Swapping side chains in a nanobody against an XRE family regulator

The target is a DNA-binding XRE family transcriptional regulator from Verrucomicrobiaceae.

Target sequence: MERALVLILKRERERVGISATKLAEQIGISRTTITHLENDDARPTFWVLRKIAAGLKVDISECVVEALEAEVKAKPNKKR

Starting nanobody, numbered sequentially along the chain: EVQLVESGGGLVQAGGSLRLSCVASGITVSISLMAWYRQPPGNERDWVATITIKRTSYADSVKGRFTVSRDNAKNTLYLQMNSLEPEDTATYYCWDFKSDIWGQGTLVTVSS

Computed backbone of the complex, before any changes:
């Protein structure tokens, strides 16, 4: 779920067209924090994910729901 | 300290119904992002349903048969399970996103 959530937030950042550097400046965190999360080099905290979502003006609970749904579809399913 | 305690599991025939409860302490269920998961025997834990302050969401395999709800006065999350199938047999867990705390689980067995 955490990795899927990070990838959804990265998708939203790219859709808006804002760089990791610019987003970091707007929300008051280091750009390294964002780039390490996006590169799967750090485990996210809830606090950081909330700040990223707020900066992108997206609802983090909707992102979490999407991440959970994506993880179900990604698992092998013995039923068709 | 956050604690989640599931109950309501048991043995039920296919086509039957059960309601699971998850009593919480240390969080306020009415404003929490919480989920139900299940772990079938010998398998990994699978997501079942989520509730947020805005809405609910369900895995495709349970959609239309299961309903998540909550009772704010009792600080309790529910999972109403209808039209149960043998493949619903699992240990069911509630989970709180913010704290990343799991309950101990309650076993549901669906016999044909």
């Amino acid at each position: 779920m955490e990795r899927a959530l990070v990838l959804i937030l990265k998708r939203e950042r790219e859709r808006v067209g804002i760089s990791a550097t610019k987003l970091a400046e707007q929300i008051g965190i280091s750009r390294t924090t964002i780039t390490h999360l996006e590169n799967d080099d750090a485990r996210p905290t809830f606090w950081v994910l909330r700040k990223i979502a707020a900066g992108l003006k997206v609802d983090i609970s909707e992102c979490v729901v999407e991440a959970l749904e994506a993880e179900v579809k990604a698992k092998p399913n013995k039923k068709r | 300290e956050v604690q989640l305690v599931e109950s309501g599991g048991g043995l039920v025939q296919a086509g039957g119904s059960l309601r699971l409860s998850c009593v919480a302490s240390g969080i306020t269920v009415s404003i929490s992002l919480m989920a139900w998961y299940r772990q079938p025997p010998g398998n990994e834990r699978d997501w079942v349903a989520t509730i947020t302050i805005k809405r609910t969401s369900y895995a495709d395999s349970v959609k239309g048969r299961f309903t998540v709800s909550r009772d704010n006065a009792k600080n309790t999350l529910y999972l109403q399970m209808n039209s149960l199938e043998p493949e619903d047999t699992a240990t069911y867990y509630c989970w709180d996103f913010k704290s990343d705390i799991w309950g101990q689980g309650t076993l549901v067995t669906v016999s044909s």

All structures and outcomes here are a computer model's predictions about the interface, and none was measured in a lab.

1. K98L, in the binder's CDR3, is expected to help. The original Lys98 lies against the target's Phe46, whereas Leu98 reaches the target's Trp47 and Arg50. Leucine offers a compact, greasy surface to the tryptophan ring and to the hydrocarbon stem of the arginine. The swap also removes a positive charge from the neighborhood of Arg50, which may be part of the benefit. This candidate becomes the working design.

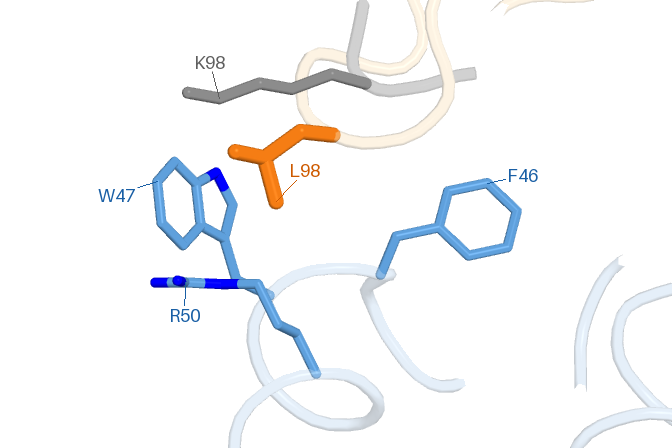
K98L beside the target's Phe46, Trp47 and Arg50, with the old side chain in gray, the new one in orange and target residues in blue. These views use one predicted model apiece and draw its polar contacts as dashes; the text follows the consensus of the predictions, so the two can differ.

2. For T50I, in CDR2, the predicted effect is positive. The binder's Thr50 touches Leu68 on a target helix, and Ile50 keeps that contact while adding Val65, one turn away. Both side chains branch at the beta carbon, but isoleucine is longer and has no hydroxyl, so it plausibly covers this nonpolar patch better. The working design now carries K98L and T50I.

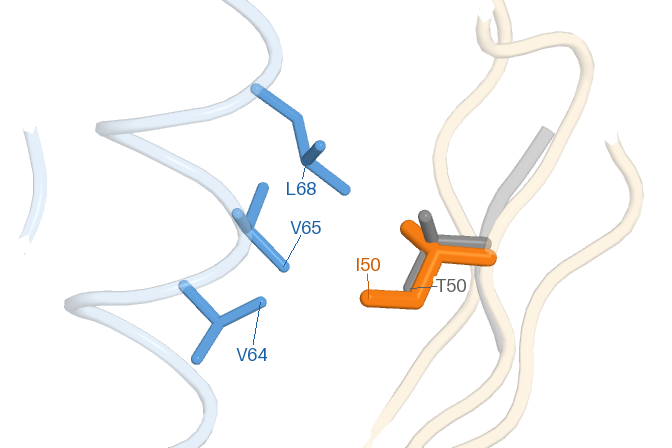
T50I with the target's Val64, Val65 and Leu68.

3. D100G, in CDR3, is expected to hurt. The binder's Asp100 rests against the target's Phe46, and glycine, having no side chain, only grazes the ring. The binder's Leu98 also loses touch with the target's Trp47. A likely reading is that the swap both removes contact surface and loosens the loop, since glycine allows the backbone more freedom. Asp100 stays.

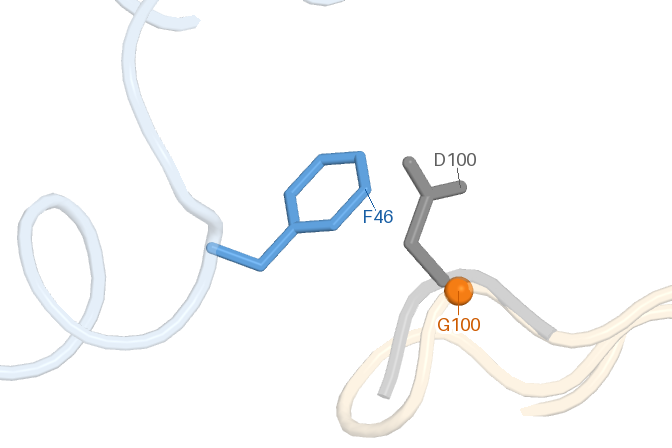
D100G with the target's Phe46.

4. The predicted effect of F97Y is strongly negative. In the working design, Phe97 of CDR3 nestles among the target's Leu5, Phe46, Ile60 and Val64, a thoroughly hydrophobic pocket. With tyrosine there, the model cannot place the binder reliably, so there are no new contacts to inspect. Tyrosine differs only by a hydroxyl, which suggests that the pocket lacks either the room or a hydrogen-bond partner for that group. Phe97 is kept.

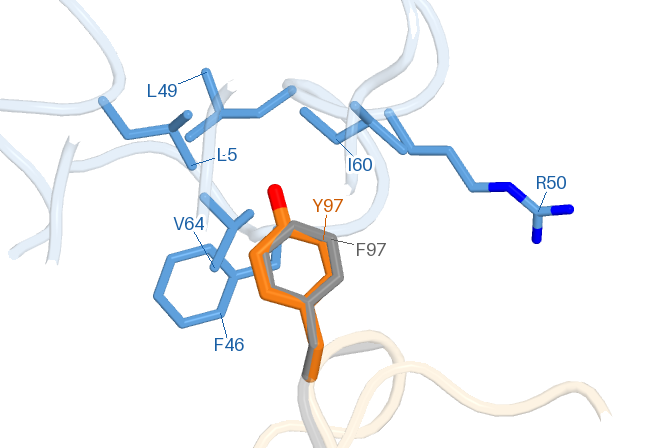
F97Y laid onto the earlier design's pose, with target residues including Leu5, Phe46, Ile60 and Val64.

5. L33S, in CDR1, is expected to hurt badly. The binder's Leu33 touches the target's Ser61 and Val64, while Ser33 hydrogen-bonds to Ser61 and gives up Val64. The binder's Thr52 and Lys54 pick up contacts with the target's Glu62, but in CDR3, Phe97 loses the target's Leu5 and Leu98 loses the target's Trp47. The new polar contacts apparently cannot repay the lost hydrophobic ones, since a hydrogen bond to the target often just replaces one to water. The working design is unchanged.

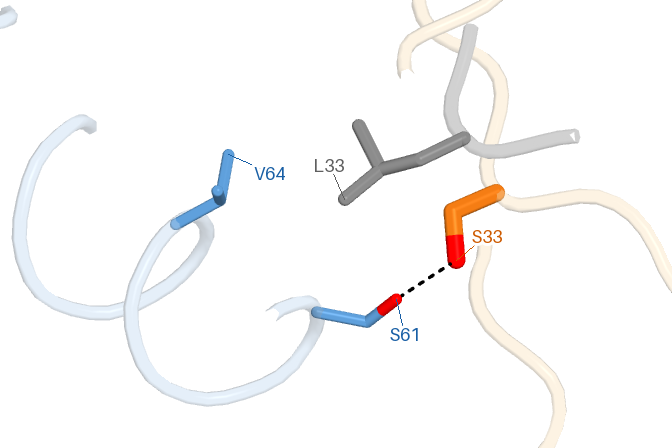
L33S with the target's Ser61 and Val64.

6. D100F has a large negative predicted effect. Like the aspartate, the binder's Phe100 contacts the target's Phe46, and pairing two aromatic rings might seem attractive. However, the binder's Trp95 loses the target's Met1 and Phe46, and the binder's Phe97 slips away from the target's Leu5. The bulky ring probably displaces its CDR3 neighbors. Taken with the glycine result, this suggests that position 100 suits a modest side chain that leaves the loop's arrangement intact, and Asp100 remains.

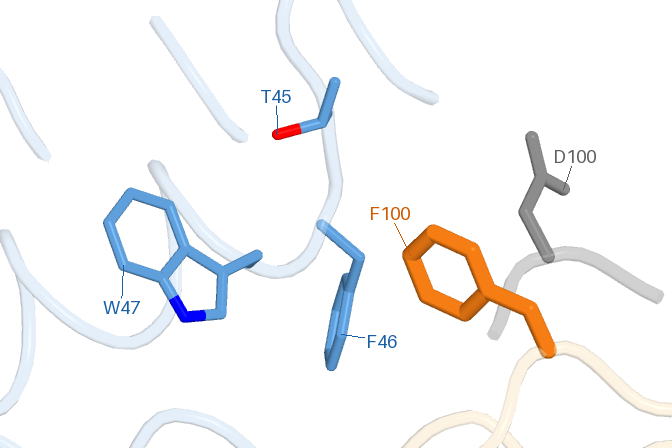
D100F with the target's Thr45, Phe46 and Trp47.

7. Together, R55S + F97L are expected to hurt severely. Before the swaps, Arg55 in CDR2 forms a salt bridge with the target's Glu62, and the binder's Phe97 occupies the hydrophobic pocket. Afterward, the prediction settles on no trustworthy arrangement. Serine cannot supply the charge and leucine has less surface than phenylalanine, so either swap could be responsible. Neither is carried forward.

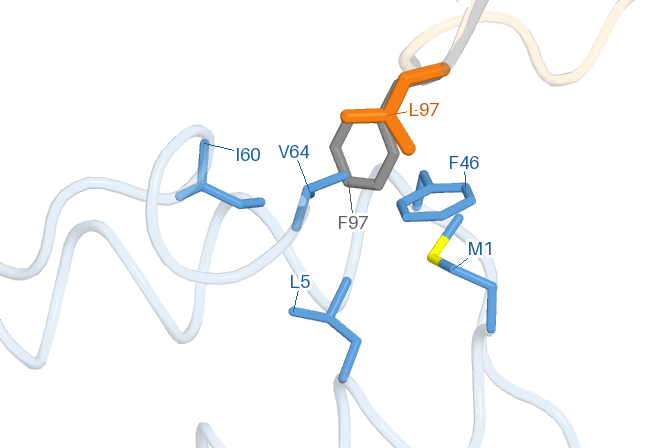
F97L with the target's Met1, Leu5, Phe46, Ile60 and Val64.

8. The predicted effect of L33I + M34L, both in CDR1, is positive. The binder's Ile33 keeps leucine's contact with the target's Ser61 but not the one with Val64, and residue 34 makes no lasting contact with the target as either methionine or leucine. The contacts therefore do not explain the gain. Both positions stay hydrophobic, and a subtle change in the nanobody's own packing is possible, but neither swap can be credited alone. Both join K98L and T50I in the working design.

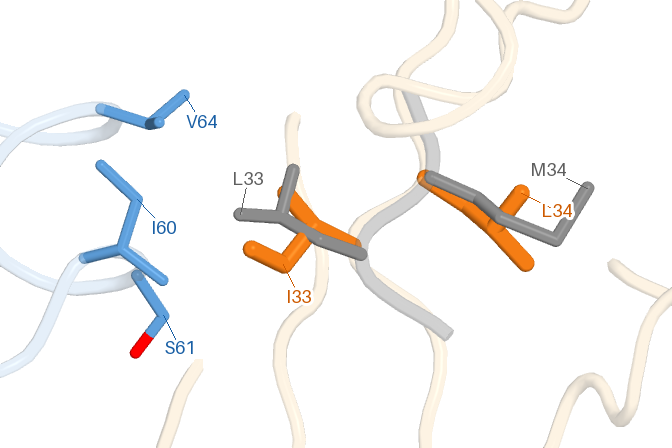
L33I + M34L with the target's Ile60, Ser61 and Val64.

9. I50D + R55D, both in CDR2, are expected to hurt a great deal. In the working design, Ile50 covers the target's Val65 and Leu68, while Arg55 pairs with the target's Glu62 and also leans on Val65. The candidate has no dependable docked structure. One aspartate would put a charge on a nonpolar patch, and the other would face Glu62 with a like charge. Both are plausible causes that this pair cannot separate, and both swaps are dropped.

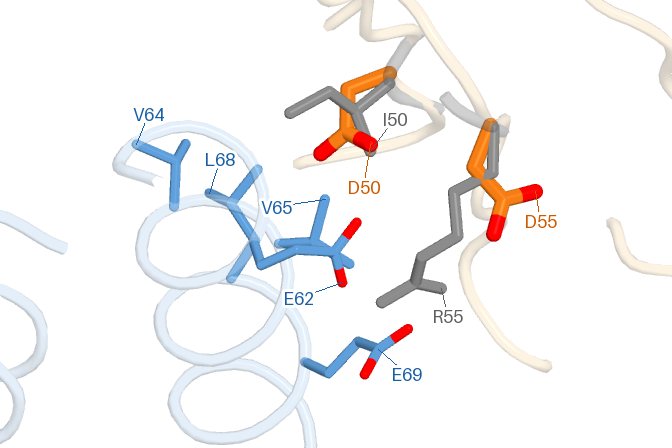
I50D + R55D laid onto the earlier design's pose, with target residues including Glu62, Val65 and Leu68.

10. With W95N + D100G, the predicted effect is strongly negative. The binder's Trp95 spans the target's Met1 and Phe46, and its Asp100 also touches Phe46, but neither replacement holds a stable contact. The binder's Phe97 also loses the target's Leu5 and Ile60, as though the residues around it help keep it seated. D100G alone was less damaging, which points to an added cost from losing the broad tryptophan ring, although that earlier candidate had a different CDR1. Trp95 and Asp100 stay.

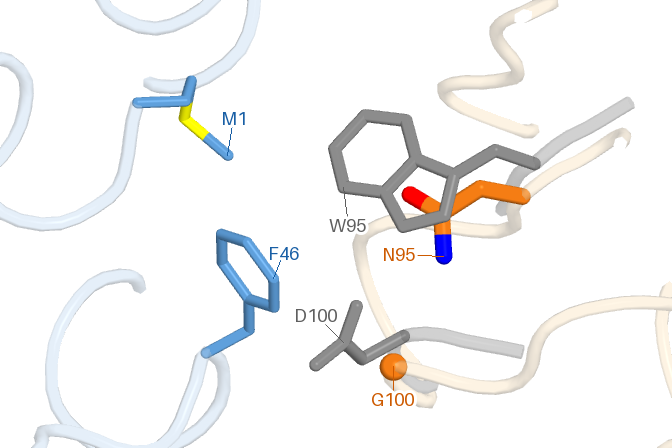
W95N + D100G with the target's Met1 and Phe46.

11. F97Y + L98M is expected to hurt considerably. The binder's Phe97, which in the current working design also reaches the target's Met1, gives way to a tyrosine that keeps Met1, Phe46 and Val64 but misses Leu5 and Ile60. Next door, Met98 touches the target's Phe46 where Leu98 touched Arg50. The tyrosine seems less fully seated in the pocket. Because F97Y was already damaging alone, the methionine's share is unclear, and neither swap is kept.

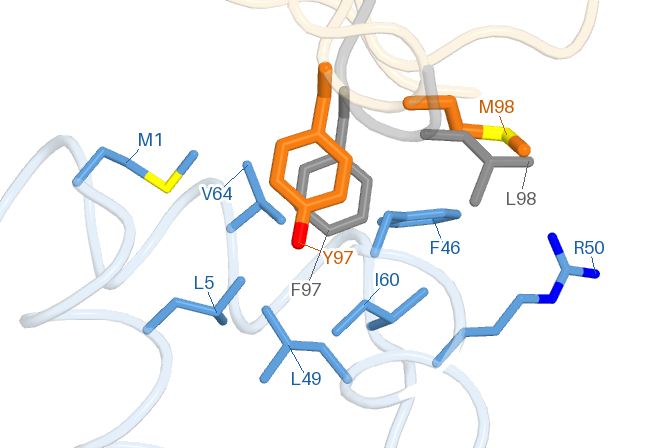
F97Y + L98M with target residues including Met1, Leu5, Phe46, Arg50, Ile60 and Val64.

12. For F97W, the predicted effect is negative. The binder's Trp97 reaches the same target residues as Phe97, namely Met1, Leu5, Phe46, Ile60 and Val64, so the contacts alone do not account for the decline. The larger ring may fit awkwardly, or its NH may lack a partner. Tryptophan does less harm than tyrosine did, but the working design retains phenylalanine.

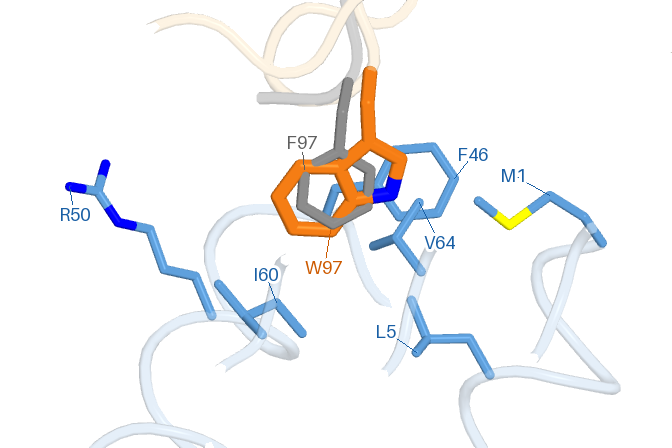
F97W with the target's Met1, Leu5, Phe46, Arg50, Ile60 and Val64.

13. I50V + F97D is expected to do substantial harm. The binder's shorter Val50 keeps the target's Leu68 but loses Val65, leaving it with the same partner as the original threonine. The binder's Asp97 abandons the pocket contacts and forms a salt bridge with the target's Arg50, while the binder's Ile33 gains the target's Val64. The vacated pocket is the likelier problem, though the swaps are not separated here. The new salt bridge does not rescue the candidate, which is set aside.

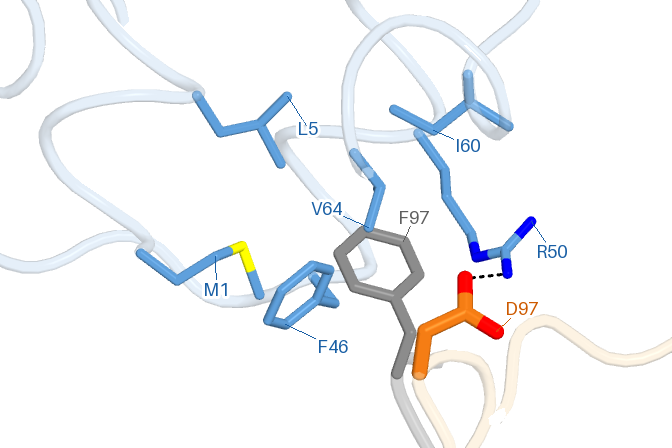
F97D with the target's Met1, Leu5, Phe46, Arg50, Ile60 and Val64.

14. The predicted effect of S57I, in CDR2, is large and negative. The binder's Ser57 hydrogen-bonds to the target's Glu69. Isoleucine cannot make that bond and touches the target's Val65 instead, and the binder's framework residue Trp47 also loses contact with Glu69. Extra hydrophobic bulk helped at position 50, but here it probably crowds a charged group while taking away its partner. Ser57 stays.

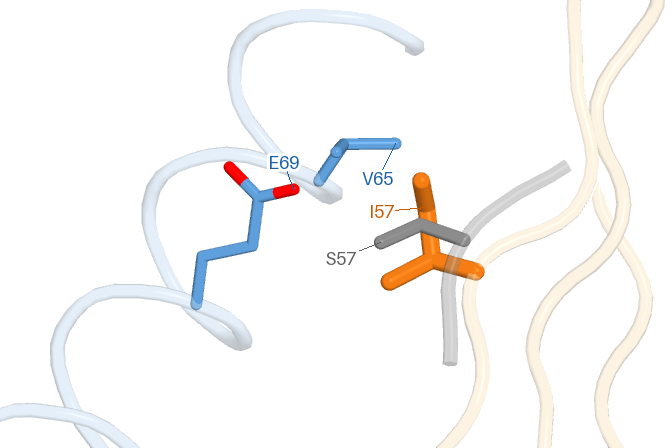
S57I with the target's Val65 and Glu69.

15. I33N is expected to hurt markedly. The binder's Asn33 still touches the target's Ser61, as isoleucine did, and adds a hydrogen bond to it. The binder's Thr52 gains a hydrogen bond to the target's Glu62, but its Lys54 loses the salt bridge with the target's Asp59, and its Phe97 loses the target's Leu5. This echoes the serine candidate: a polar residue at position 33 seems to shift the binder at the expense of better contacts elsewhere. Ile33 is retained.

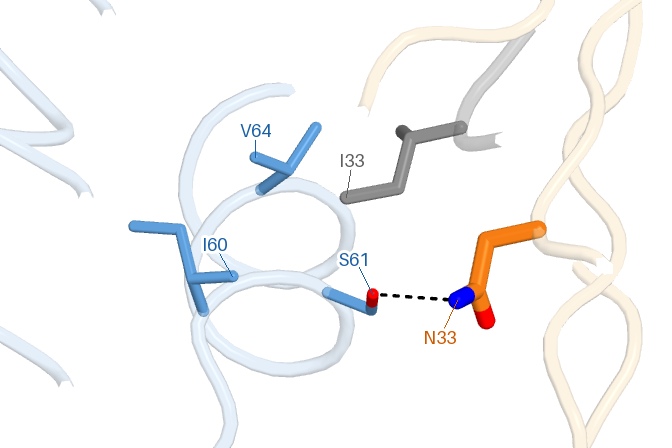
I33N with the target's Ile60, Ser61 and Val64.

16. F97Y, now made alone on the working design with the revised CDR1, has a strongly negative predicted effect. The binder's Tyr97 keeps the target's Met1, Leu5, Phe46 and Val64 but loses Ile60. That contact was also missing when tyrosine was paired with Met98, which supports the inference that the hydroxyl keeps the ring from settling fully into the pocket. Phe97 stays in place.

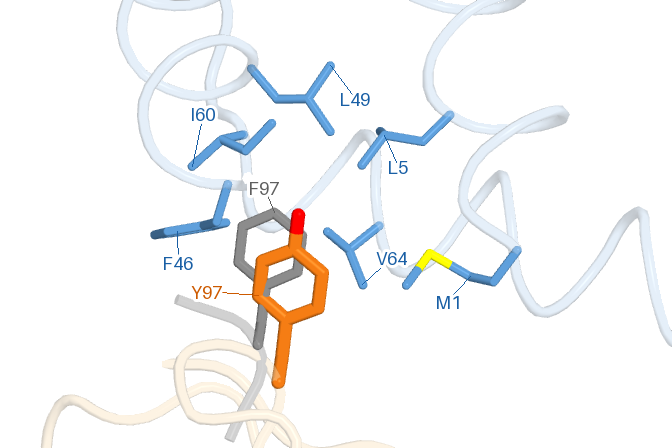
F97Y with the target's Met1, Leu5, Phe46, Leu49, Ile60 and Val64.

17. F97Q + L98R is expected to hurt greatly. These swaps replace the binder's pocket-filling Phe97 and the Leu98 that lies along the target's Arg50, and the model finds no convincing way to dock the result. Glutamine would bring a polar amide into the hydrophobic pocket, and arginine would put a positive charge back near Arg50. Either could contribute, and neither is adopted.

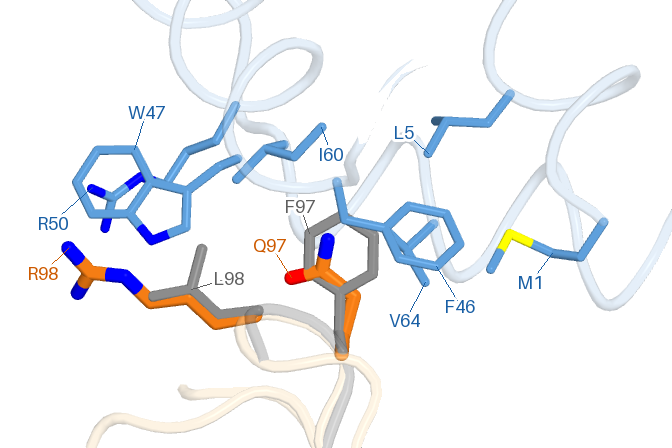
F97Q + L98R laid onto the earlier design's pose, with target residues including Leu5, Phe46, Trp47, Arg50, Ile60 and Val64.

The best design overall is candidate 8, carrying L33I + M34L + T50I + K98L. It is predicted to be far better than the starting nanobody, and its interface is modelled with confidence.

Final sequence: EVQLVESGGGLVQAGGSLRLSCVASGITVSISILAWYRQPPGNERDWVAIITIKRTSYADSVKGRFTVSRDNAKNTLYLQMNSLEPEDTATYYCWDFLSDIWGQGTLVTVSS

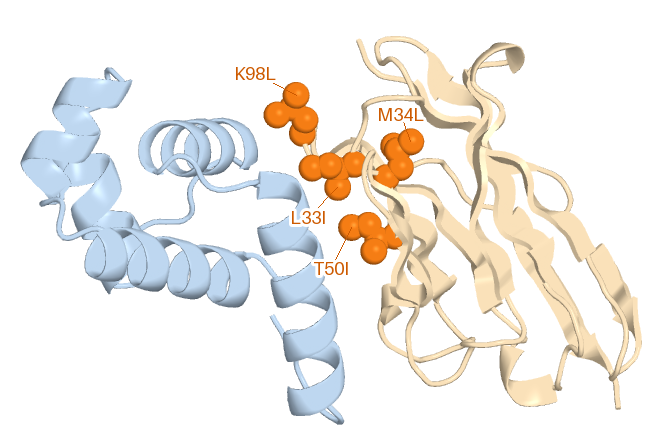
The whole final complex, with the target in pale blue, the binder in pale orange and the side chains that differ from the start as orange spheres.

For this target, the predictions favor a hydrophobic center built around the binder's Phe97, in the pocket formed by the target's Met1, Leu5, Phe46, Ile60 and Val64. Tyrosine and tryptophan each do worse there, as does every paired swap that includes this position. Nearby, they favor the broad ring of Trp95 against the target's Met1 and Phe46, a nonpolar Leu98 beside the target's Arg50, and the modest Asp100 over glycine or phenylalanine. Binder position 50 suits an aliphatic side chain long enough to reach the target's Val65 and Leu68. Position 33 suits a branched hydrophobic residue, with Ile33 and Leu34 supported only as a pair.

Around that center, the predictions favor polar partners for the target's acidic residues. The clearest case is the hydrogen bond from the binder's Ser57 to Glu69. The salt bridges from the binder's Lys54 to Asp59 and Arg55 to Glu62 also look worth keeping, though neither residue is swapped alone. The binder's Trp47 against the target's Leu68, Glu69 and Val72, its Thr52 against Ser61, and its Glu44 and Asp46 paired with Lys75 complete the modelled interface but are untested. The predictions weigh against polar groups at binder positions 33 and 97, bulk at 57 or 100, and giving up hydrophobic contact to gain a hydrogen bond or salt bridge.